Interviewer: What is the target, and where does the binder sit?

Designer: It is a 16S rRNA aminocarboxypropyltransferase from Methanomicrobiales. The binder, a nanobody, is modelled across several of its loops, the neighbouring helices and strands, and its C-terminal tail. None of these binders has been made or tested, so structures and binding effects alike are predictions.

Interviewer: The target sequence is: MMMPLFAWRDNSCDPRICSVKKLERAGMIRVAAKIDKIPKSTLLLDPRSPQALSPADRIAPSLTVLDCTWETLEKVDVGEITRKRALPFLVAANPGHFGRPFMLNSVEALAAALYIMGEKQQAHDILAKFGWGIRFLEVNAEPLEDYSRAANSAEIVEIQSHYY

The starting nanobody is: QVQLQESGGGLVQPGGSLRLSCAASGFLKNMAIMSWVRQAPGEGREWVSGIVIKVDLTDYADSVKGRFTIARDNVKNTLYLLMDSLKSDDTAVYYCAKPVNASYGYKPPRFDSWGQGTQVTVSS

Modelled complex:
């Protein structure tokens, strides 16, 4: 079973090297220019959420990432989307950007969420499009597997304390 | 709680080398990310380099890439920064730091543990 993927982009990165655009060209994700084009029932990865993503979220009909700068993220109004989750502690493997080493990019965030929710093959398939992608799974093998066995957000928070 | 203590700073001529040390007391978790951060007088803090303790994943700021090397000694629980080809604009207080979180997006890392710092001065 594959989870439908959506992204909202503010076009903050060069489309030629943007990882989300690469997935879009591969037919693996739908990209929207406006938030209101994203299904309201989606599970939204939003680092502002006080609730951590957990395996319990696998009932969501789709998964959405906000592919934008931090400045834009702080301002963005996600409208009627109420199912919002923050990812637990993980280590990025993407090439670093200015002053943001070890931070997950949108594709790593999508892959982590998929893995935690039990869509491990889909997580692998999207990461396989990138030279750094499988490294992400290798570096995070222990925490991702532990997170994938959690019952709920509270257990995710407890598990992440073992790693950082 | 992790307590961090930097050492190894000093006065060096341009083109010289130094090795900074960061001794960590307390328990470092398996996926701990450790960083070197520097602050020149009157400026904000600049991330220099980082390493994930368990795996061999390192990264560097463009301003130091090719000149600085981050390394660790797990037996002594010590992080190093080997600095070669030092320039006057490398003059700063260097801190060893442990970040609070790593999340998706472009959010800058926050650090919850800092040493007191060690001064590096590159004379001109």
């Amino acid at each position: 079973m594959m989870m439908p993927l959506f992204a909202w982009r503010d076009n903050s990165c060069d489309p030629r090297i943007c990882s989300v655009k690469k997935l879009e060209r591969a037919g693996m994700i739908r990209v929207a220019a406006k938030i209101d084009k994203i299904p309201k029932s989606t599970l939204l990865l939003d680092p502002r959420s006080p609730q951590a993503l957990s395996p319990a979220d696998r009932i969501a009909p789709s998964l959405t990432v906000l592919d934008c700068t931090w400045e834009t993220l702080e301002k963005v109004d996600v409208g009627e989307i109420t199912r919002k989750r923050a990812l637990p502690f993980l280590v990025a493997a993407n090439p670093g950007h200015f002053g943001r080493p070890f931070m997950l990019n949108s594709v790593e965030a999508l892959a982590a969420a998929l893995y935690i929710m039990g869509e491990k093959q889909q997580a692998h398939d999207i990461l396989a499009k990138f030279g750094w992608g499988i490294r992400f799974l290798e570096v995070n093998a222990e925490p991702l597997e532990d997170y994938s066995r959690a019952a709920n957000s509270a257990e995710i928070v407890e598990i992440q304390s073992h790693y950082y | 709680q992790v307590q961090l203590q930097e050492s190894g700073g000093g006065l060096v001529q341009p083109g010289g080398s130094l090795r900074l040390s960061c001794a960590a007391s307390g328990f470092l978790k398996n996926m701990a990310i450790m960083s070197w951060v520097r602050q020149a007088p009157g400026e904000g803090r600049e991330w220099v380099s980082g390493i994930v303790i368990k795996v061999d994943l390192t990264d560097y700021a463009d301003s130091v890439k090719g000149r600085f090397t981050i390394a660790r000694d797990n037996v002594k629980n010590t992080l190093y920064l080997l600095m070669d080809s030092l320039k006057s604009d490398d003059t700063a207080v260097y801190y060893c730091a442990k970040p609070v979180n790593a999340s998706y997006g472009y959010k800058p890392p926050r650090f919850d543990s800092w040493g007191q710092g060690t001064q590096v001065t590159v004379s001109s």

Numbering runs sequentially along each chain, with no antibody scheme, and every swap is in the binder. Could Y104F give it a tighter hold?

Designer: No, the predicted hold is looser. The CDR3 tyrosine lies against target L45, P47, V65, L104 and A109, and hydrogen-bonds to the L45 backbone. Phenylalanine lacks the hydroxyl, which may help seat the ring, but the mutant cannot be placed reliably.

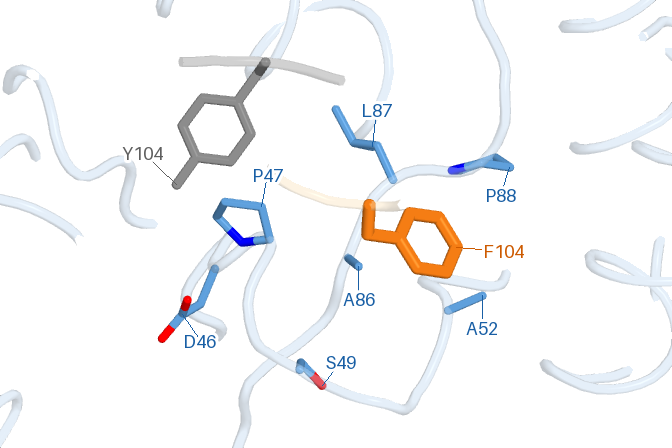
Y104F laid onto the earlier pose near target P47, A86 and L87, with the old side chain gray, the new one orange and target residues blue. Here and below, any dashes link polar atoms that lie close in one sampled model; the text follows the consensus of the predictions, so the two can differ.

Interviewer: K29G: gain, loss or wash?

Designer: A predicted gain, so this becomes the working design. The CDR1 lysine hydrogen-bonds to the backbone of target S161 and Y164. Glycine only grazes that tail, but binder N30 and A32 gain backbone hydrogen bonds to target H162 and Y163, and binder M31 reaches target P143. Removing the side chain seems to let the backbones pair.

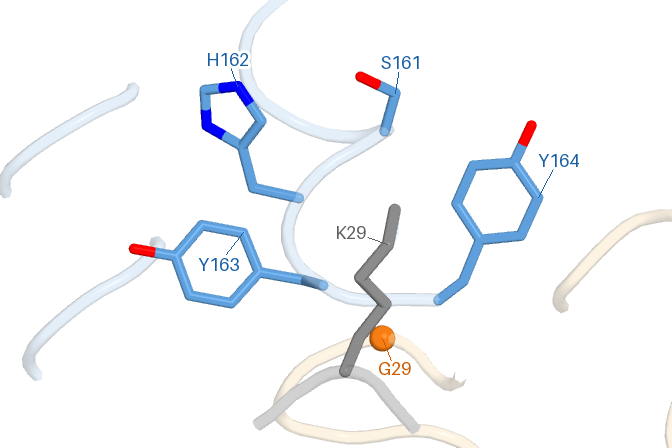
K29G beside target S161, H162, Y163 and Y164.

Interviewer: Does G29E give the target a stronger partner than the working design?

Designer: No, a far weaker one is predicted, with no trustworthy pose. Glycine sits close to target H162, Y163 and Y164, where glutamate's bulk and charge may disrupt the backbone pairing.

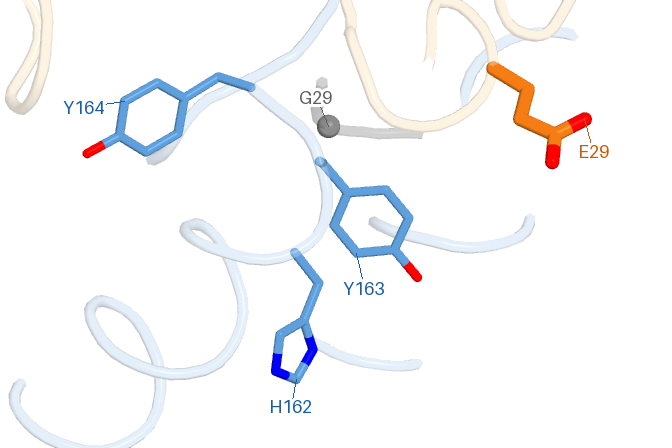
G29E laid onto the earlier pose beside target H162, Y163 and Y164.

Interviewer: Does the L57R mutant bind more tightly or more loosely?

Designer: Much more loosely, by prediction. The CDR2 leucine rests on target F102. The mutant's placement is uncertain, but a long, charged side chain is plausibly a poor substitute against that hydrophobic ring.

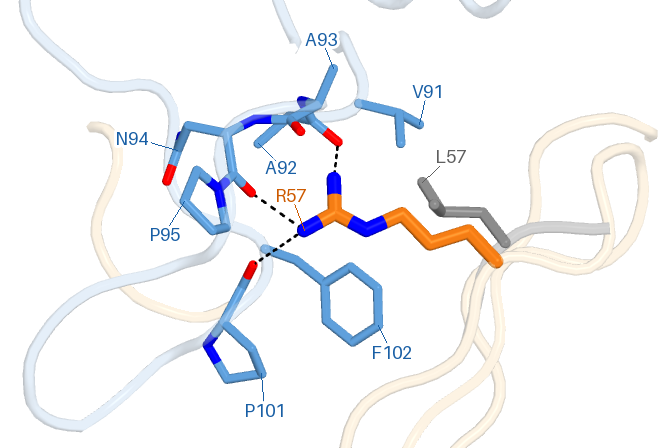
L57R near target V91, P95, P101 and F102.

Interviewer: Could S103G tighten the hold?

Designer: No, the computed hold stays similar, and serine stays. This CDR3 serine only brushes target F89 and L90, and glycine likewise skims target P88 and L90, so there appears to be little to lose or gain.

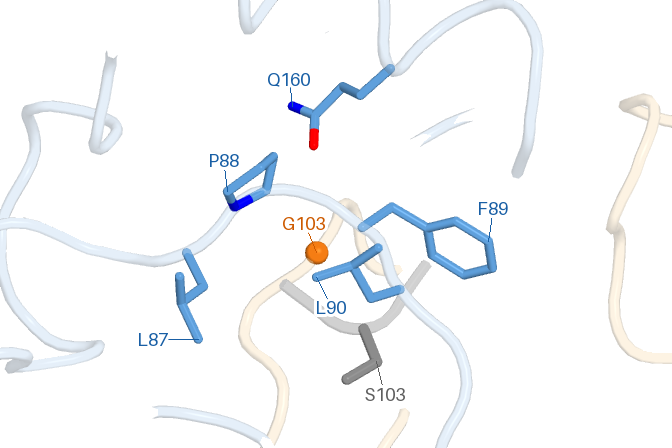
S103G, with the old binder laid onto the new pose, near target P88, F89 and L90.

Interviewer: A quick check on I33L: gain, loss or wash?

Designer: A large predicted loss. The CDR1 isoleucine presses against target F102, while the mutant has no dependable pose. The two side chains match in size and are both hydrophobic, so the position of the branch probably matters.

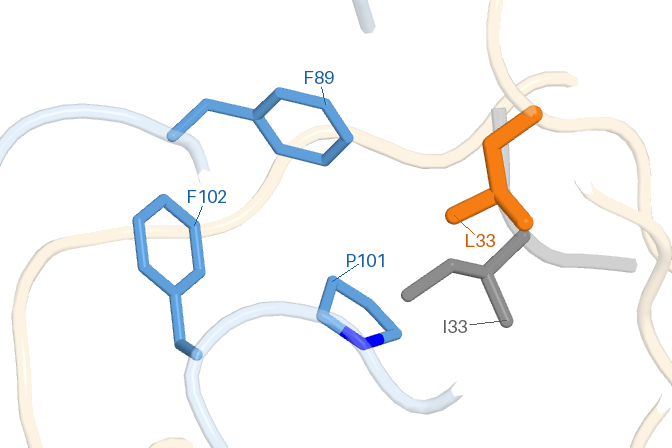
I33L beside target F89, P101 and F102.

Interviewer: Does G105K make a stronger partner?

Designer: Yes, a stronger one is predicted, and the swap is kept. The CDR3 glycine hardly meets target M103 and L104. Lysine reaches target C68 and L73 and hydrogen-bonds to the C68 backbone, apparently using both its carbon chain and its polar tip. New hydrogen bonds also link binder Y104 to target S106, and binder G29 to target Y164.

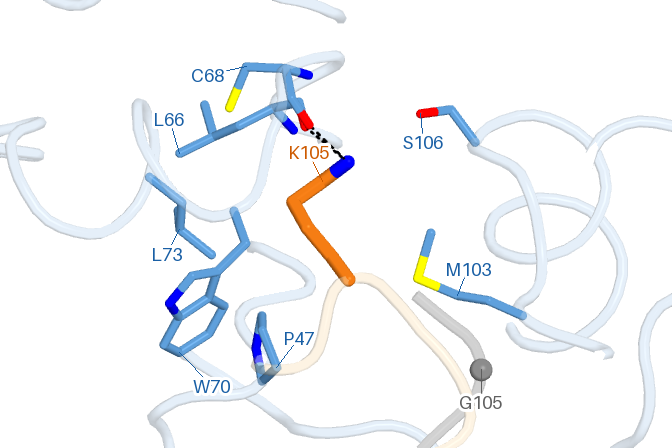
G105K, with the old binder laid onto the new pose, near target C68, W70 and L73.

Interviewer: Is K107F tighter or looser than the working design?

Designer: Far looser in the prediction. Both side chains lie against target W70, but the hydrogen bonds just gained by binder G29 and Y104 disappear, and binder K105 stops packing against target C68. Accommodating a rigid ring in CDR3 may shift the whole binder.

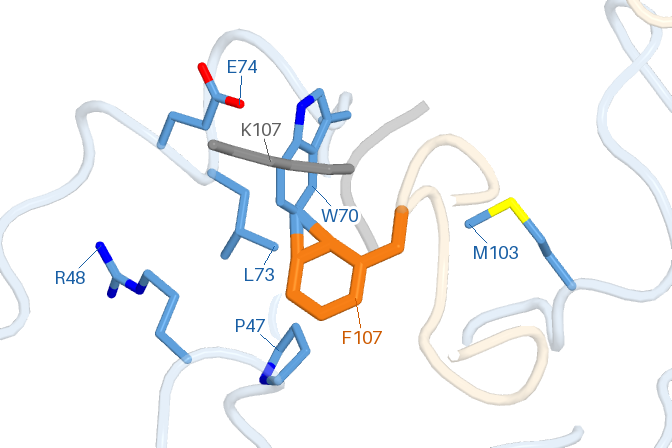
K107F near target P47, W70 and L73.

Interviewer: Could P99M give a tighter hold?

Designer: Yes, the modelled hold is tighter, and methionine carries forward. The CDR3 proline makes a backbone hydrogen bond to target Y164, whereas methionine leans on target P101. That hydrophobic contact, or a freer backbone, may outweigh losing both the bond and binder K105's packing against target C68.

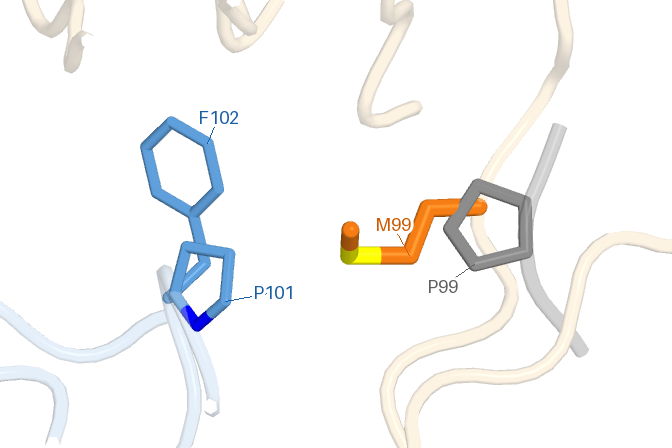
P99M beside target P101 and F102.

Interviewer: N101Y: gain, loss or wash?

Designer: A predicted wash, so asparagine stays. It touches target F89 from CDR3 and hydrogen-bonds to the target L90 backbone, while tyrosine finds no lasting contact. Binder K105 gains contact with target P47 and C68, which may compensate.

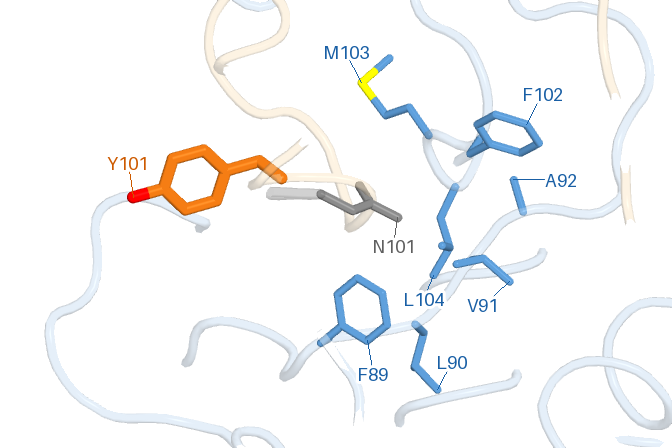
N101Y near target F89, L90 and V91.

Interviewer: Does G50V give the target a stronger partner?

Designer: No, it is expected to be much weaker. The CDR2 glycine scarcely reaches target F102. Valine contacts both P101 and F102, but binder I33 loses target V91 and binder D59 loses target F102. The added bulk probably wedges the surfaces apart.

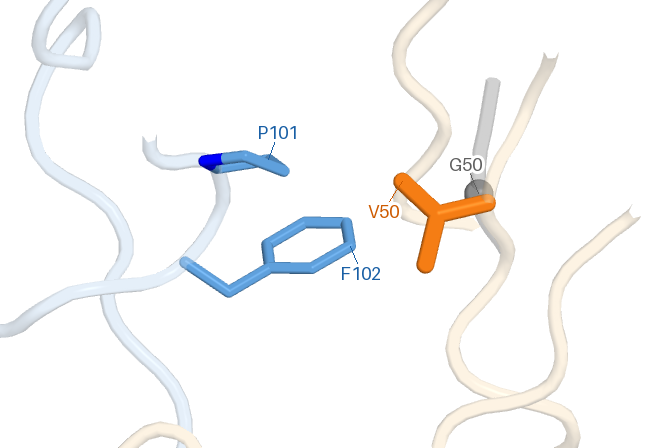
G50V beside target P101 and F102.

Interviewer: Does Y106F bind more tightly or more loosely?

Designer: Neither; predicted binding is about the same, and tyrosine remains. This CDR3 residue hydrogen-bonds to target R100 through its backbone. In the mutant, phenylalanine and binder K105 instead settle against target P47, which looks like an even trade.

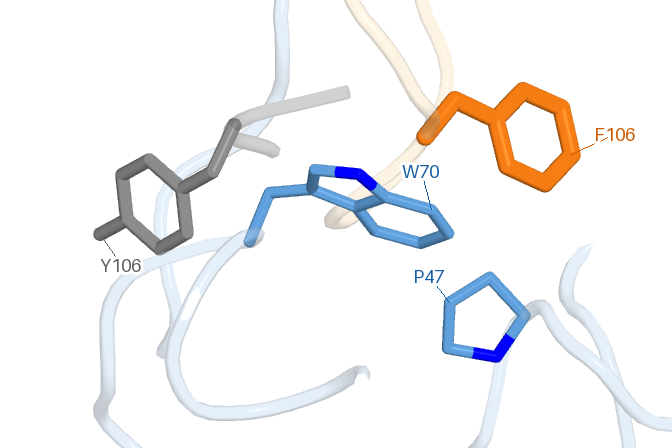
Y106F, with the old binder laid onto the new pose, near target P47 and W70.

Interviewer: Could A32V tighten the hold?

Designer: No, the computed hold is looser. Both residues form the CDR1 backbone hydrogen bond to target Y163, and valine adds contact with target Y164. The contacts do not explain the loss.

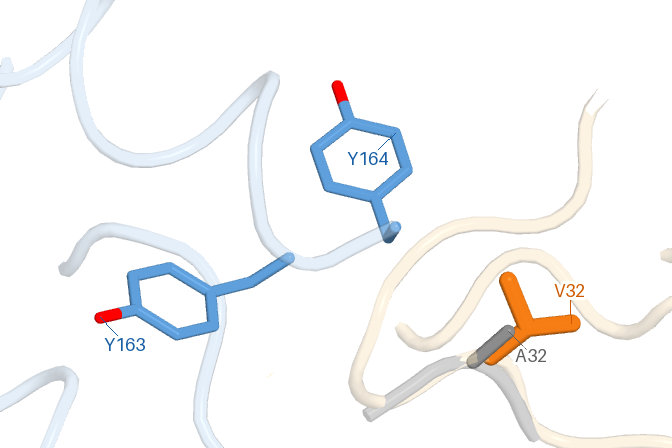
A32V beside target Y163 and Y164.

Interviewer: M31I/N101V together: gain, loss or wash?

Designer: A predicted loss. Isoleucine gives up methionine's contacts with target V139 and N140 while picking up F89, and valine loses asparagine's hydrogen bond to target L90. Binder S103 bonds to L90 instead, but binder N30 loses its grip on target H162 and Y163. CDR1 may be seated less well, though neither swap can be blamed alone.

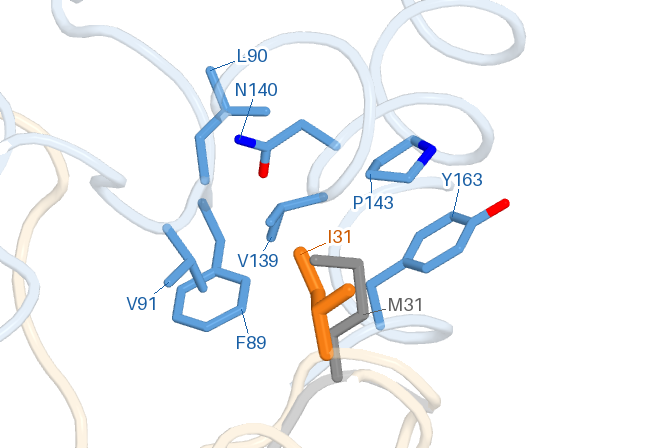
M31I near target F89, V139, N140 and Y163.

Interviewer: Does G29S/Y104R make a stronger partner?

Designer: No, a far weaker one in the prediction. Serine makes its own hydrogen bonds to target H162 and Y163, but binder N30 loses its contacts there. Arginine leaves tyrosine's pocket of target L45, V65, S106 and A109 for target P47 and A86. A charge probably suits that largely hydrophobic pocket poorly, but the two effects cannot be separated.

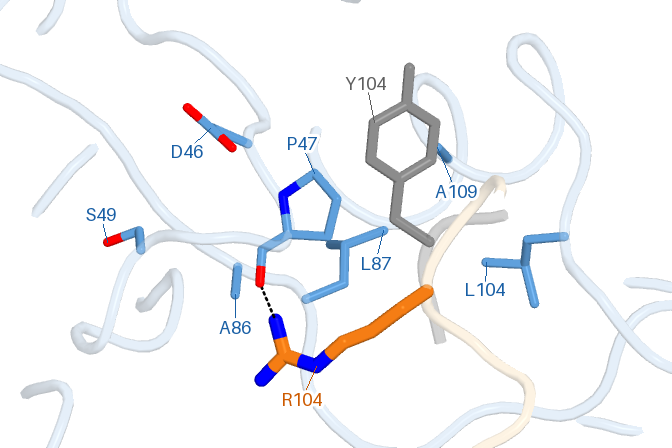
Y104R near target P47, A86, L104 and A109.

Interviewer: Is I51D/K107P tighter or looser than the working design?

Designer: Tighter, as modelled, and both swaps are kept. Binder position 51 in CDR2 still only grazes target F102, and proline meets target W70 as lysine does. Elsewhere, binder L57 takes over target V91 from binder M31 and V52, while binder V100 and A102 gain target Y164 and F89. The loops may settle differently, but neither swap earns the credit alone.

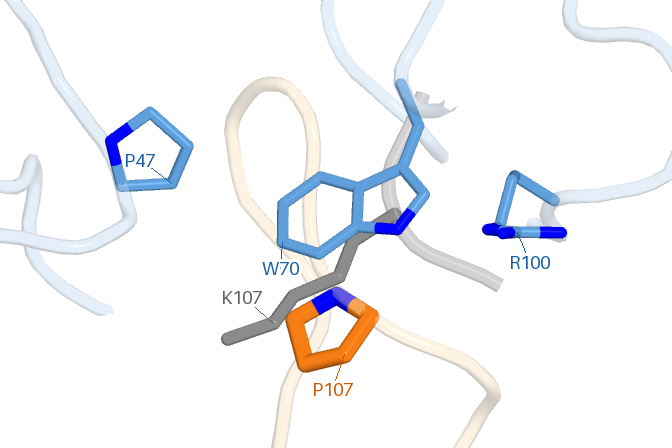
K107P near target P47, W70 and R100.

Interviewer: Could V55G/P107E give a tighter hold?

Designer: No, a looser hold is predicted. Glycine loses the CDR2 valine's contact with target V139, while glutamate keeps target W70 and adds P47. Binder K54 gains a salt bridge to target E142, and binder M31 and V52 regain target V91. However, binder L57 loses target F102, binder S103 its bond to target L87, and binder Y104 its contact with target L104. Either swap could be making its loop too flexible.

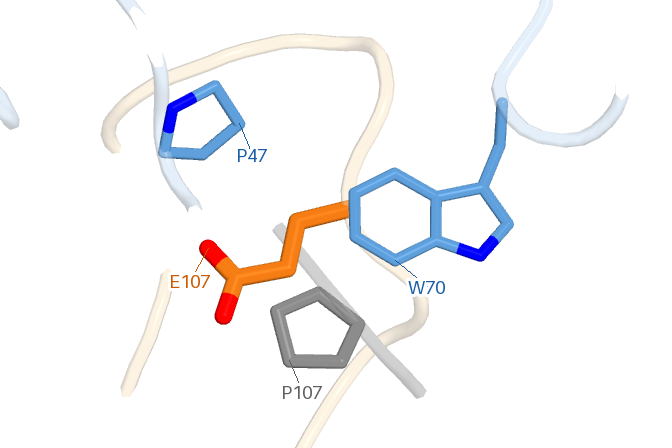
P107E beside target P47 and W70.

Interviewer: Which design is best overall?

Designer: The one carrying K29G/I51D/P99M/G105K/K107P. It is predicted to bind far better than the start, with a confidently modelled interface.

Its sequence is: QVQLQESGGGLVQPGGSLRLSCAASGFLGNMAIMSWVRQAPGEGREWVSGDVIKVDLTDYADSVKGRFTIARDNVKNTLYLLMDSLKSDDTAVYYCAKMVNASYKYPPPRFDSWGQGTQVTVSS

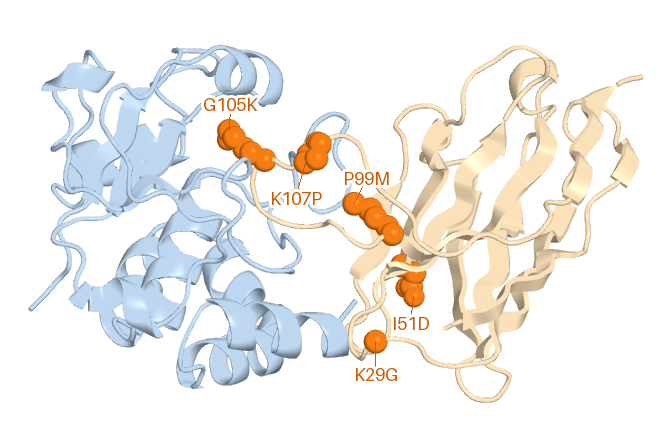
The whole final complex, with the target pale blue, the binder pale orange and side chains that differ from the start as orange spheres.

Interviewer: What does this target want from a binder?

Designer: At the target's tail, the predictions favor backbone pairing with CDR1: glycine at binder position 29, alanine at 32, and M31 reaching target V139, P143 and Y163. Around target F89, V91, P101 and F102, they favor closely fitted hydrophobic side chains, namely binder I33, L57 and M99, with G50 leaving room.

In CDR3, they favor tyrosine at 104, which combines packing with hydrogen bonding, and lysine at 105, which reaches the target C68 backbone. Proline at 107 suits target W70, though it is assessed only alongside binder D51. Binder positions 101, 103 and 106 tolerate the single swaps tried.

The predictions argue against extra bulk at binder 29, 32 or 50, altered branching at 33, arginine at 57, and phenylalanine at 104 or 107. An added contact is worth little if it unseats the ones around it.